The target was a YopX protein domain-containing protein from the Parcubacteria group.

Target sequence: MSSMIYEDQEKNRTFILVWDGINFTGKPIDLLVEANGQRNLVGKINSKEELEQGREFDYQGQKIFVQHKKVFLFIKELFLSVDGTKISGRSL

Starting nanobody, numbered sequentially along the chain: QVQLVESGGGVVQTGDSLMLSCTVSGHITDNMIMGWFRQTPRKQREFVAAIFRSSGTTIYGNSVKGRFTVSRDNAKNMVYLRMNSLKPEDTAVYFCAVIVYIPFPWGLVLLNQYWGQGTQVTVSS

This is the structural model for those sequences.
Amino acid sequence: MSSMIYEDQEKNRTFILVWDGINFTGKPIDLLVEANGQRNLVGKINSKEELEQGREFDYQGQKIFVQHKKVFLFIKELFLSVDGTKISGRSL
Amino acid sequence: QVQLVESGGGVVQTGDSLMLSCTVSGHITDNMIMGWFRQTPRKQREFVAAIFRSSGTTIYGNSVKGRFTVSRDNAKNMVYLRMNSLKPEDTAVYFCAVIVYIPFPWGLVLLNQYWGQGTQVTVSS
């Protein structure tokens, strides 16, 4: 399993995108949130097209946007924002 | 992390050749793309050429294809840019760059990018 983490320090929580990095069978990417030692599922991203177009989730009245967003050439980042404010990701 | 040091820049005449070198040091992994960008007086940083550290696969910008060759020496952790048939429009500051990525089912995901300080190449008419 592979992941990208996004620390939302303002609200003391961490968003986590999780995928099967060695299994290309088309399993969904999970968006999780971790706070107070608990992980909850925010939603799933089920296709390449969905992630490239961007997916928006409602979580506790906030809009969490996730996109596989082009940076340059063929290199993309896993972009995440909360109510329009980007949170930078890092791998574990 | 990763440190990059360019060398080989200078002043040359139209039609000349020049080779740039970049020493890559620090935490080096197989999931690196190493390459060259340039910045002209128009401010926009332009992609020149890149090479995958592991596979040796190369990619070239359209304006330099056929004239420039990117290569690497993994034993020395070097990346090179051989520039042939230089033109005044090739005048720029050339930056060595390293892109660290992770494999992803639907492409590559950027983790980090590192940049050298740049080396000036000036091509006189």

All structures were predicted, and every outcome came from comparing computed interface scores rather than from measurement.

The F104L mutant scored below the starting design. In the binder's CDR3, Phe104 had packed against target Trp19, Ile29, Leu51, His68 and Leu78, whereas the leucine version could not be docked reliably. This largely hydrophobic pocket probably favored a broad, flat ring over a smaller branched side chain.

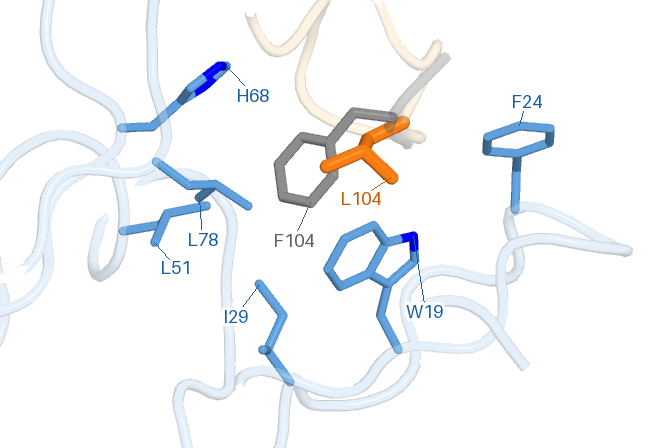
F104L, with the old side chain in gray, the new one in orange, and target Trp19, Phe24, Ile29, Leu51, His68 and Leu78 in blue. These views use one predicted model apiece and draw its polar contacts as dashes; some don't hold up in repeat predictions, and the text doesn't count them.

F104V also scored below the start, again without a dependable binding pose. Valine kept the hydrophobic character but was presumably too short to span the pocket from target Trp19 to Leu51.

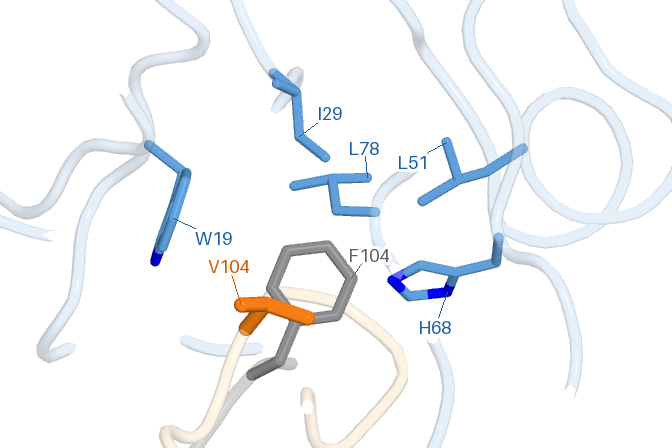
F104V beside target Trp19, Ile29, Leu51, His68 and Leu78.

I102V+W106F+L111Y, all in CDR3, scored below the starting design. Binder Ile102 had rested on target Trp19, Trp106 on target Ile29, Ser47, Lys48 and Leu51, and Leu111 on target Ser91. The mutant's placement was uncertain, and the loss could not be assigned to one edit.

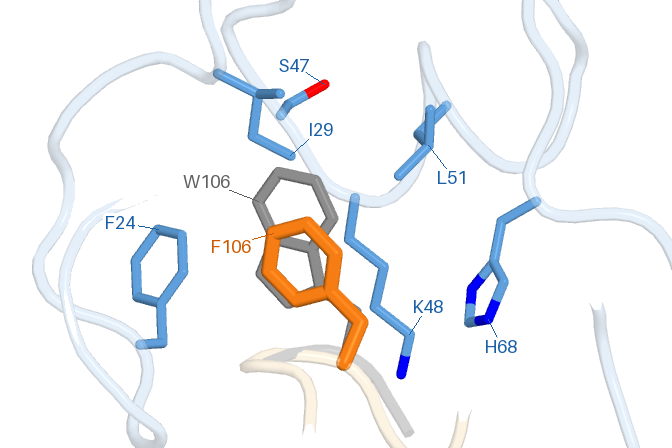
W106F beside target Phe24, Ile29, Ser47, Lys48, Leu51 and His68.

With L108E, the score fell below that of the start. Leu108 in CDR3 had packed on target Phe74 and Ile75 and formed a backbone hydrogen bond with target Lys76. No convincing complex emerged, possibly because a carboxylate was costly to place against these nonpolar side chains.

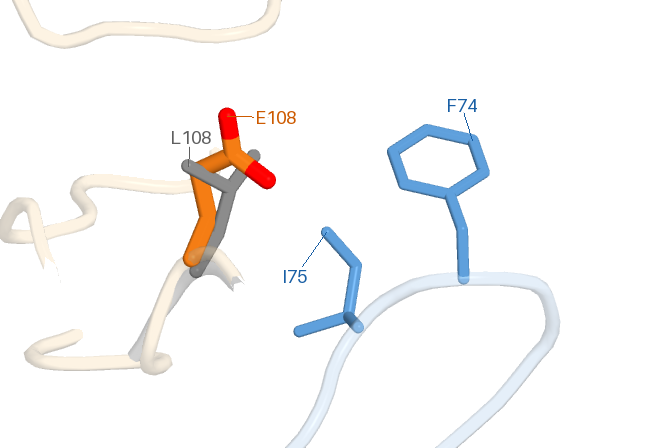
L108E beside target Phe74 and Ile75.

I59F+I102M+P103R scored about level with the start and was not kept. The new CDR2 phenylalanine still met target Phe74, and the methionine still met target Trp19, consistent with one hydrophobic residue standing in for another. Binder Pro103 had only grazed Trp19, and arginine there found no lasting partner.

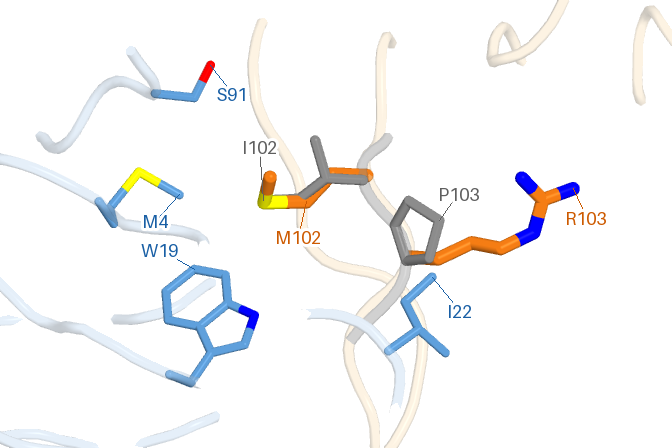
I102M and P103R beside target Met4, Trp19, Ile22 and Ser91.

The CDR3 mutant V100E+I102L+L111Y scored below the start. It added a charge at binder Val100, which had no stable target contact, and reshaped the side chains facing target Trp19 and Ser91. With no trustworthy pose, the cause remained open.

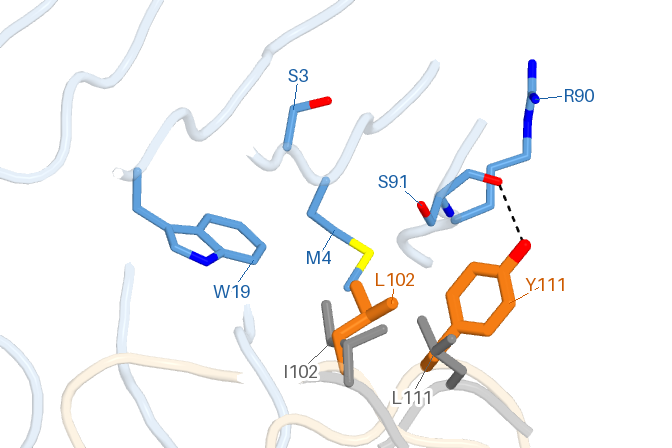
I102L and L111Y beside target Ser3, Met4, Trp19, Arg90 and Ser91.

I102G scored below the starting design, and its docking was unresolved. Glycine removed the side chain that had covered target Trp19 and may also have made CDR3 too flexible to hold its shape.

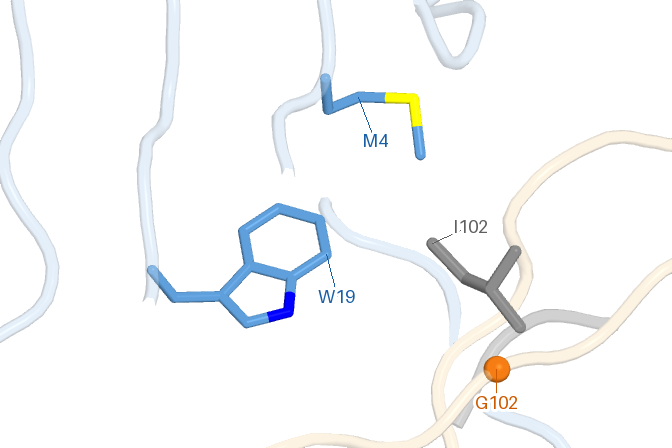
I102G beside target Met4 and Trp19.

T29S+V109A+L110M scored above the start and became the best design so far. Binder position 29, in CDR1, had no persistent target contact before or after. In CDR3, Ala109 still touched target Leu78, while Met110 retained the packing on target Val71 and Ile75 and the backbone hydrogen bond with Lys76. Binder Trp106 also gained contact with target Asn46. A subtle adjustment along the target strand was plausible, but no edit could be credited individually.

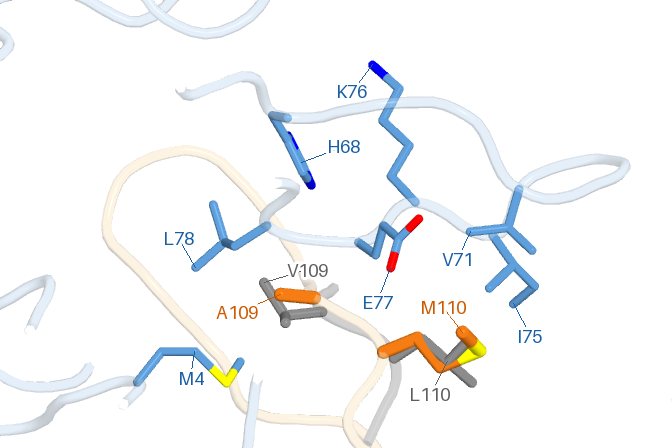
L110M and V109A beside target Met4, His68, Val71, Ile75, Lys76, Glu77 and Leu78.

W106F, made alone on this background, scored above the best design so far and replaced it. Phenylalanine kept tryptophan's contacts with target Ile29, Ser47 and Lys48, gave up Ile45, Asn46 and Leu51, and reached Phe24. The smaller ring may have seated better beside that aromatic residue. Its earlier showing in I102V+W106F+L111Y therefore probably reflected the accompanying edits or the different background.

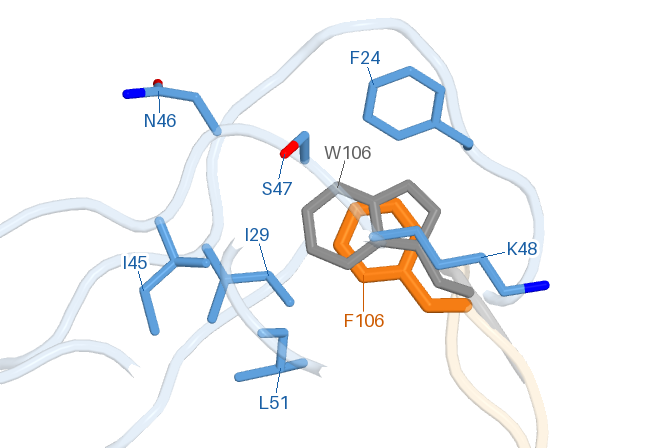
W106F beside target Phe24, Ile29, Ile45, Asn46, Ser47, Lys48 and Leu51.

I33L+F104Y+A109G scored far below the best design so far and could not be placed with confidence. Binder Ile33, in CDR1, had only brushed target Phe74 and Ile75. Tyrosine added a hydroxyl to the ring occupying the target's Trp19 pocket, and glycine removed the methyl group on target Leu78. Either could have been disruptive, but the effects were not separated.

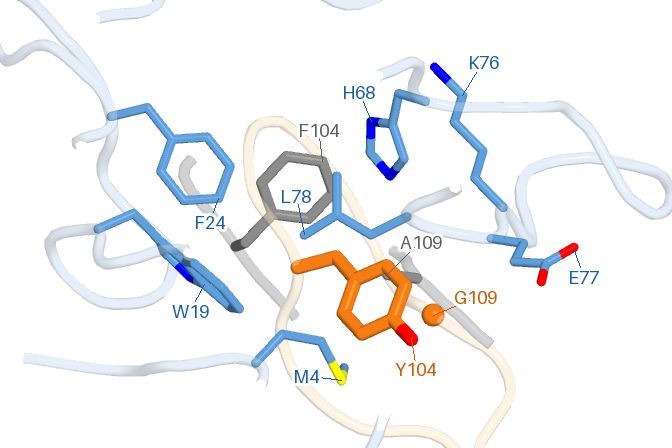
F104Y and A109G beside target Met4, Trp19, Phe24, His68, Lys76, Glu77 and Leu78.

For P103R+P105L+L111P, the score dropped far below the best design so far, with no reliable pose. Binder Pro103 had contacted target Ile22, Pro105 target Trp19, Asn23 and Phe24, and Leu111 target Met4 and Ser91. Because proline constrains the backbone, removing two and introducing another may have distorted CDR3.

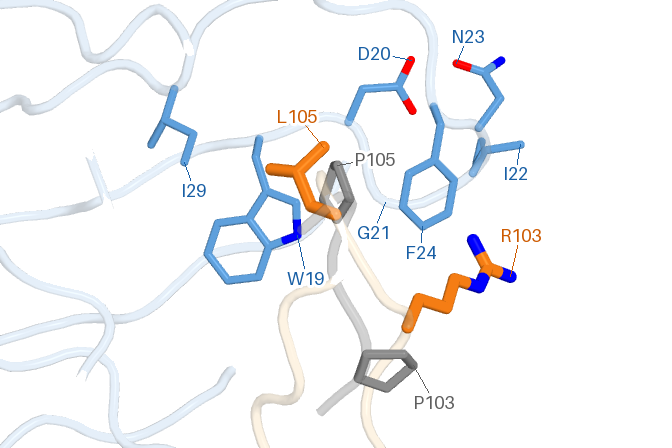
P105L and P103R beside target Trp19, Asp20, Gly21, Ile22, Asn23, Phe24 and Ile29.

F104N+F106Y+L108Y scored below the best design so far. Binder Asn104 hydrogen-bonded to target His68 and still touched Trp19 and Ile29, but lost Leu51 and Leu78. Binder Tyr106 hydrogen-bonded to the target backbone around Gly26 and Asn46. Binder Tyr108 packed on target Phe24 and Phe74, with a backbone hydrogen bond to Lys76 where leucine had by then had one to His68. Binder Pro105 also left target Asn23 and Phe24. The added polar interactions apparently did not repay the lost packing.

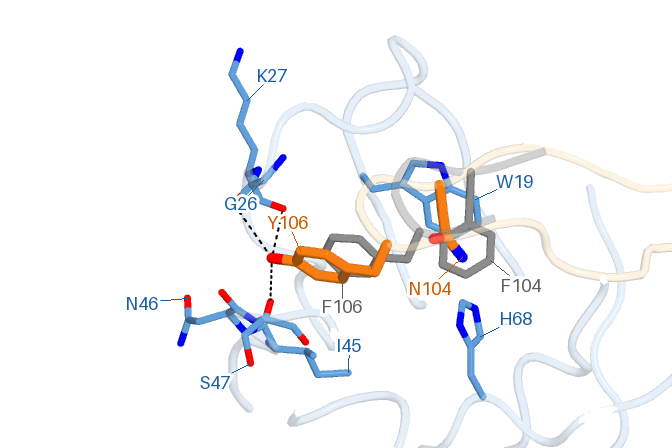
F106Y and F104N beside target Trp19, Gly26, Lys27, Ile45, Asn46, Ser47 and His68.

The F106D mutant scored far below the best design so far. Aspartate still touched target Phe24 and Lys48 and made a backbone hydrogen bond with Ile22, but lost Ile29 and Ser47. Despite the nearby lysine, the site seemed to need a ring's nonpolar surface more than a negative charge.

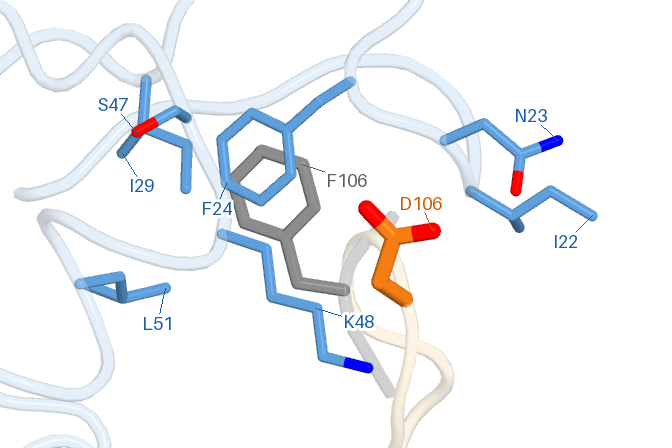
F106D beside target Ile22, Asn23, Phe24, Ile29, Ser47, Lys48 and Leu51.

P103K scored above the best design so far and was carried forward. Like proline, lysine packed on target Ile22, and neighboring binder Ile102 gained contact with target Met4. No salt bridge appeared, so the contacts explained little. A small shift in the loop may have contributed.

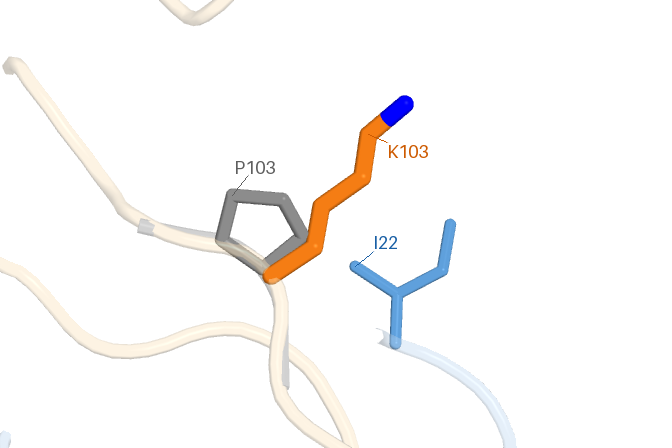
P103K beside target Ile22.

I59Y scored about even with the best design so far and was not retained. Tyrosine packed on target Phe74 as isoleucine had, and binder Phe52, also in CDR2, regained contact with the same residue. Extra aromatic bulk here brought no evident benefit.

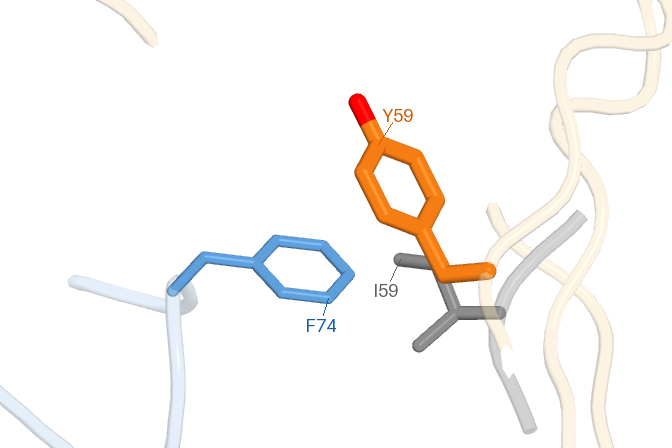
I59Y beside target Phe74.

I59E+F104W+L111Y scored far below the best design so far. Binder Glu59 still met target Phe74, Trp104 touched the same pocket residues as phenylalanine, and Tyr111 added target Arg90 to Met4 and Ser91. Binder Lys103 lost target Ile22, and Ala109 lost target Glu77, though other loop residues took up both contacts. These changes hardly accounted for so large a drop. Crowding in the pocket and a charge against Phe74 were both possible causes.

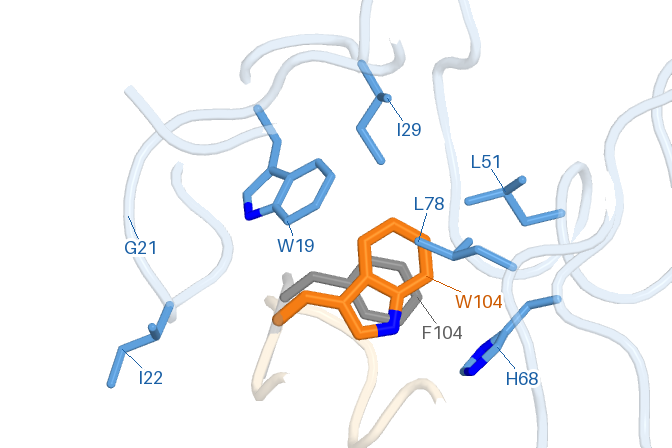
F104W beside target Trp19, Gly21, Ile22, Ile29, Leu51, His68 and Leu78.

F104I left the score far below the best design so far. Isoleucine reached target Trp19, His68 and Leu78 but not Ile29 or Leu51. Binder Ile99, Ile102 and Lys103 also lost target Phe72, Met4 and Ile22, respectively, suggesting that the phenylalanine ring had both filled the pocket and positioned the surrounding loop.

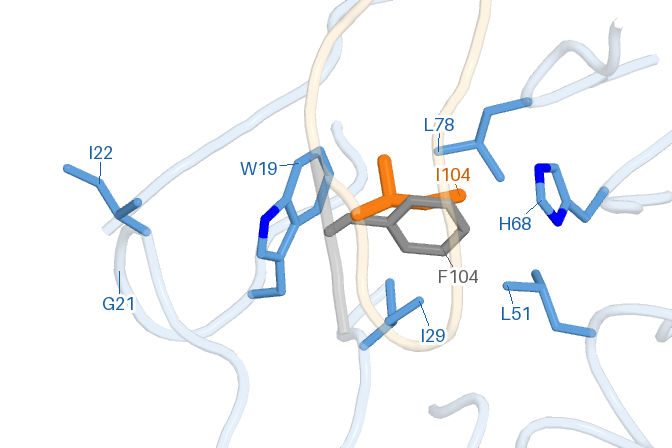
F104I beside target Trp19, Gly21, Ile22, Ile29, Leu51, His68 and Leu78.

The best design overall carried T29S+P103K+W106F+V109A+L110M and scored far above the start, with a confidently predicted interface.

Final sequence: QVQLVESGGGVVQTGDSLMLSCTVSGHISDNMIMGWFRQTPRKQREFVAAIFRSSGTTIYGNSVKGRFTVSRDNAKNMVYLRMNSLKPEDTAVYFCAVIVYIKFPFGLAMLNQYWGQGTQVTVSS

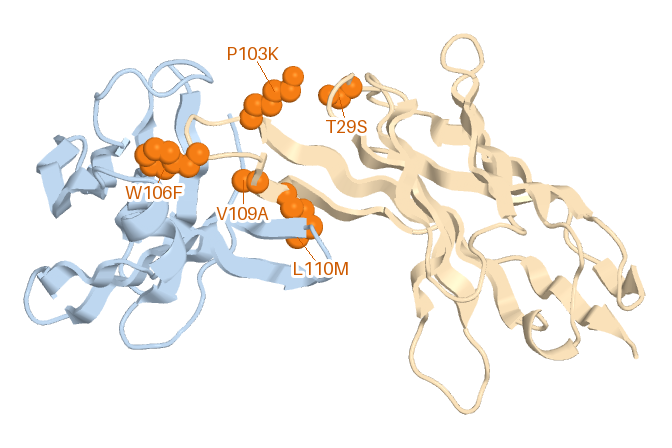
The final complex, with the target in pale blue, the binder in pale orange and side chains that differ from the start as orange spheres.

For this target, the predictions favored a largely hydrophobic CDR3 built around two phenylalanines. Binder Phe104 filled the pocket of target Trp19, Ile29, Leu51, His68 and Leu78, and every mutant replacing it scored lower. At binder position 106, facing target Phe24, Ile29, Ser47, Lys48 and Leu51, phenylalanine was preferred to tryptophan and strongly to aspartate. Around these anchors, the models favored a hydrophobic side chain at binder position 102 against target Trp19, and lysine over proline at 103. The best design also kept Pro105, Leu108 and Leu111, while its Ala109 and Met110, tested only in combination, lay along the target strand with the backbone hydrogen bond to Lys76 preserved.

Outside CDR3, binder Ile33 and Ile59 covered target Phe74, and framework Phe37 and Phe47 met target Phe72 and Leu73. Position 59 accepted aromatic residues without gain. The predictions argued against smaller aliphatic residues at binder position 104, glycine at 102 and acidic residues at 106 or 108, and gave no support to trading hydrophobic packing for extra hydrogen bonds.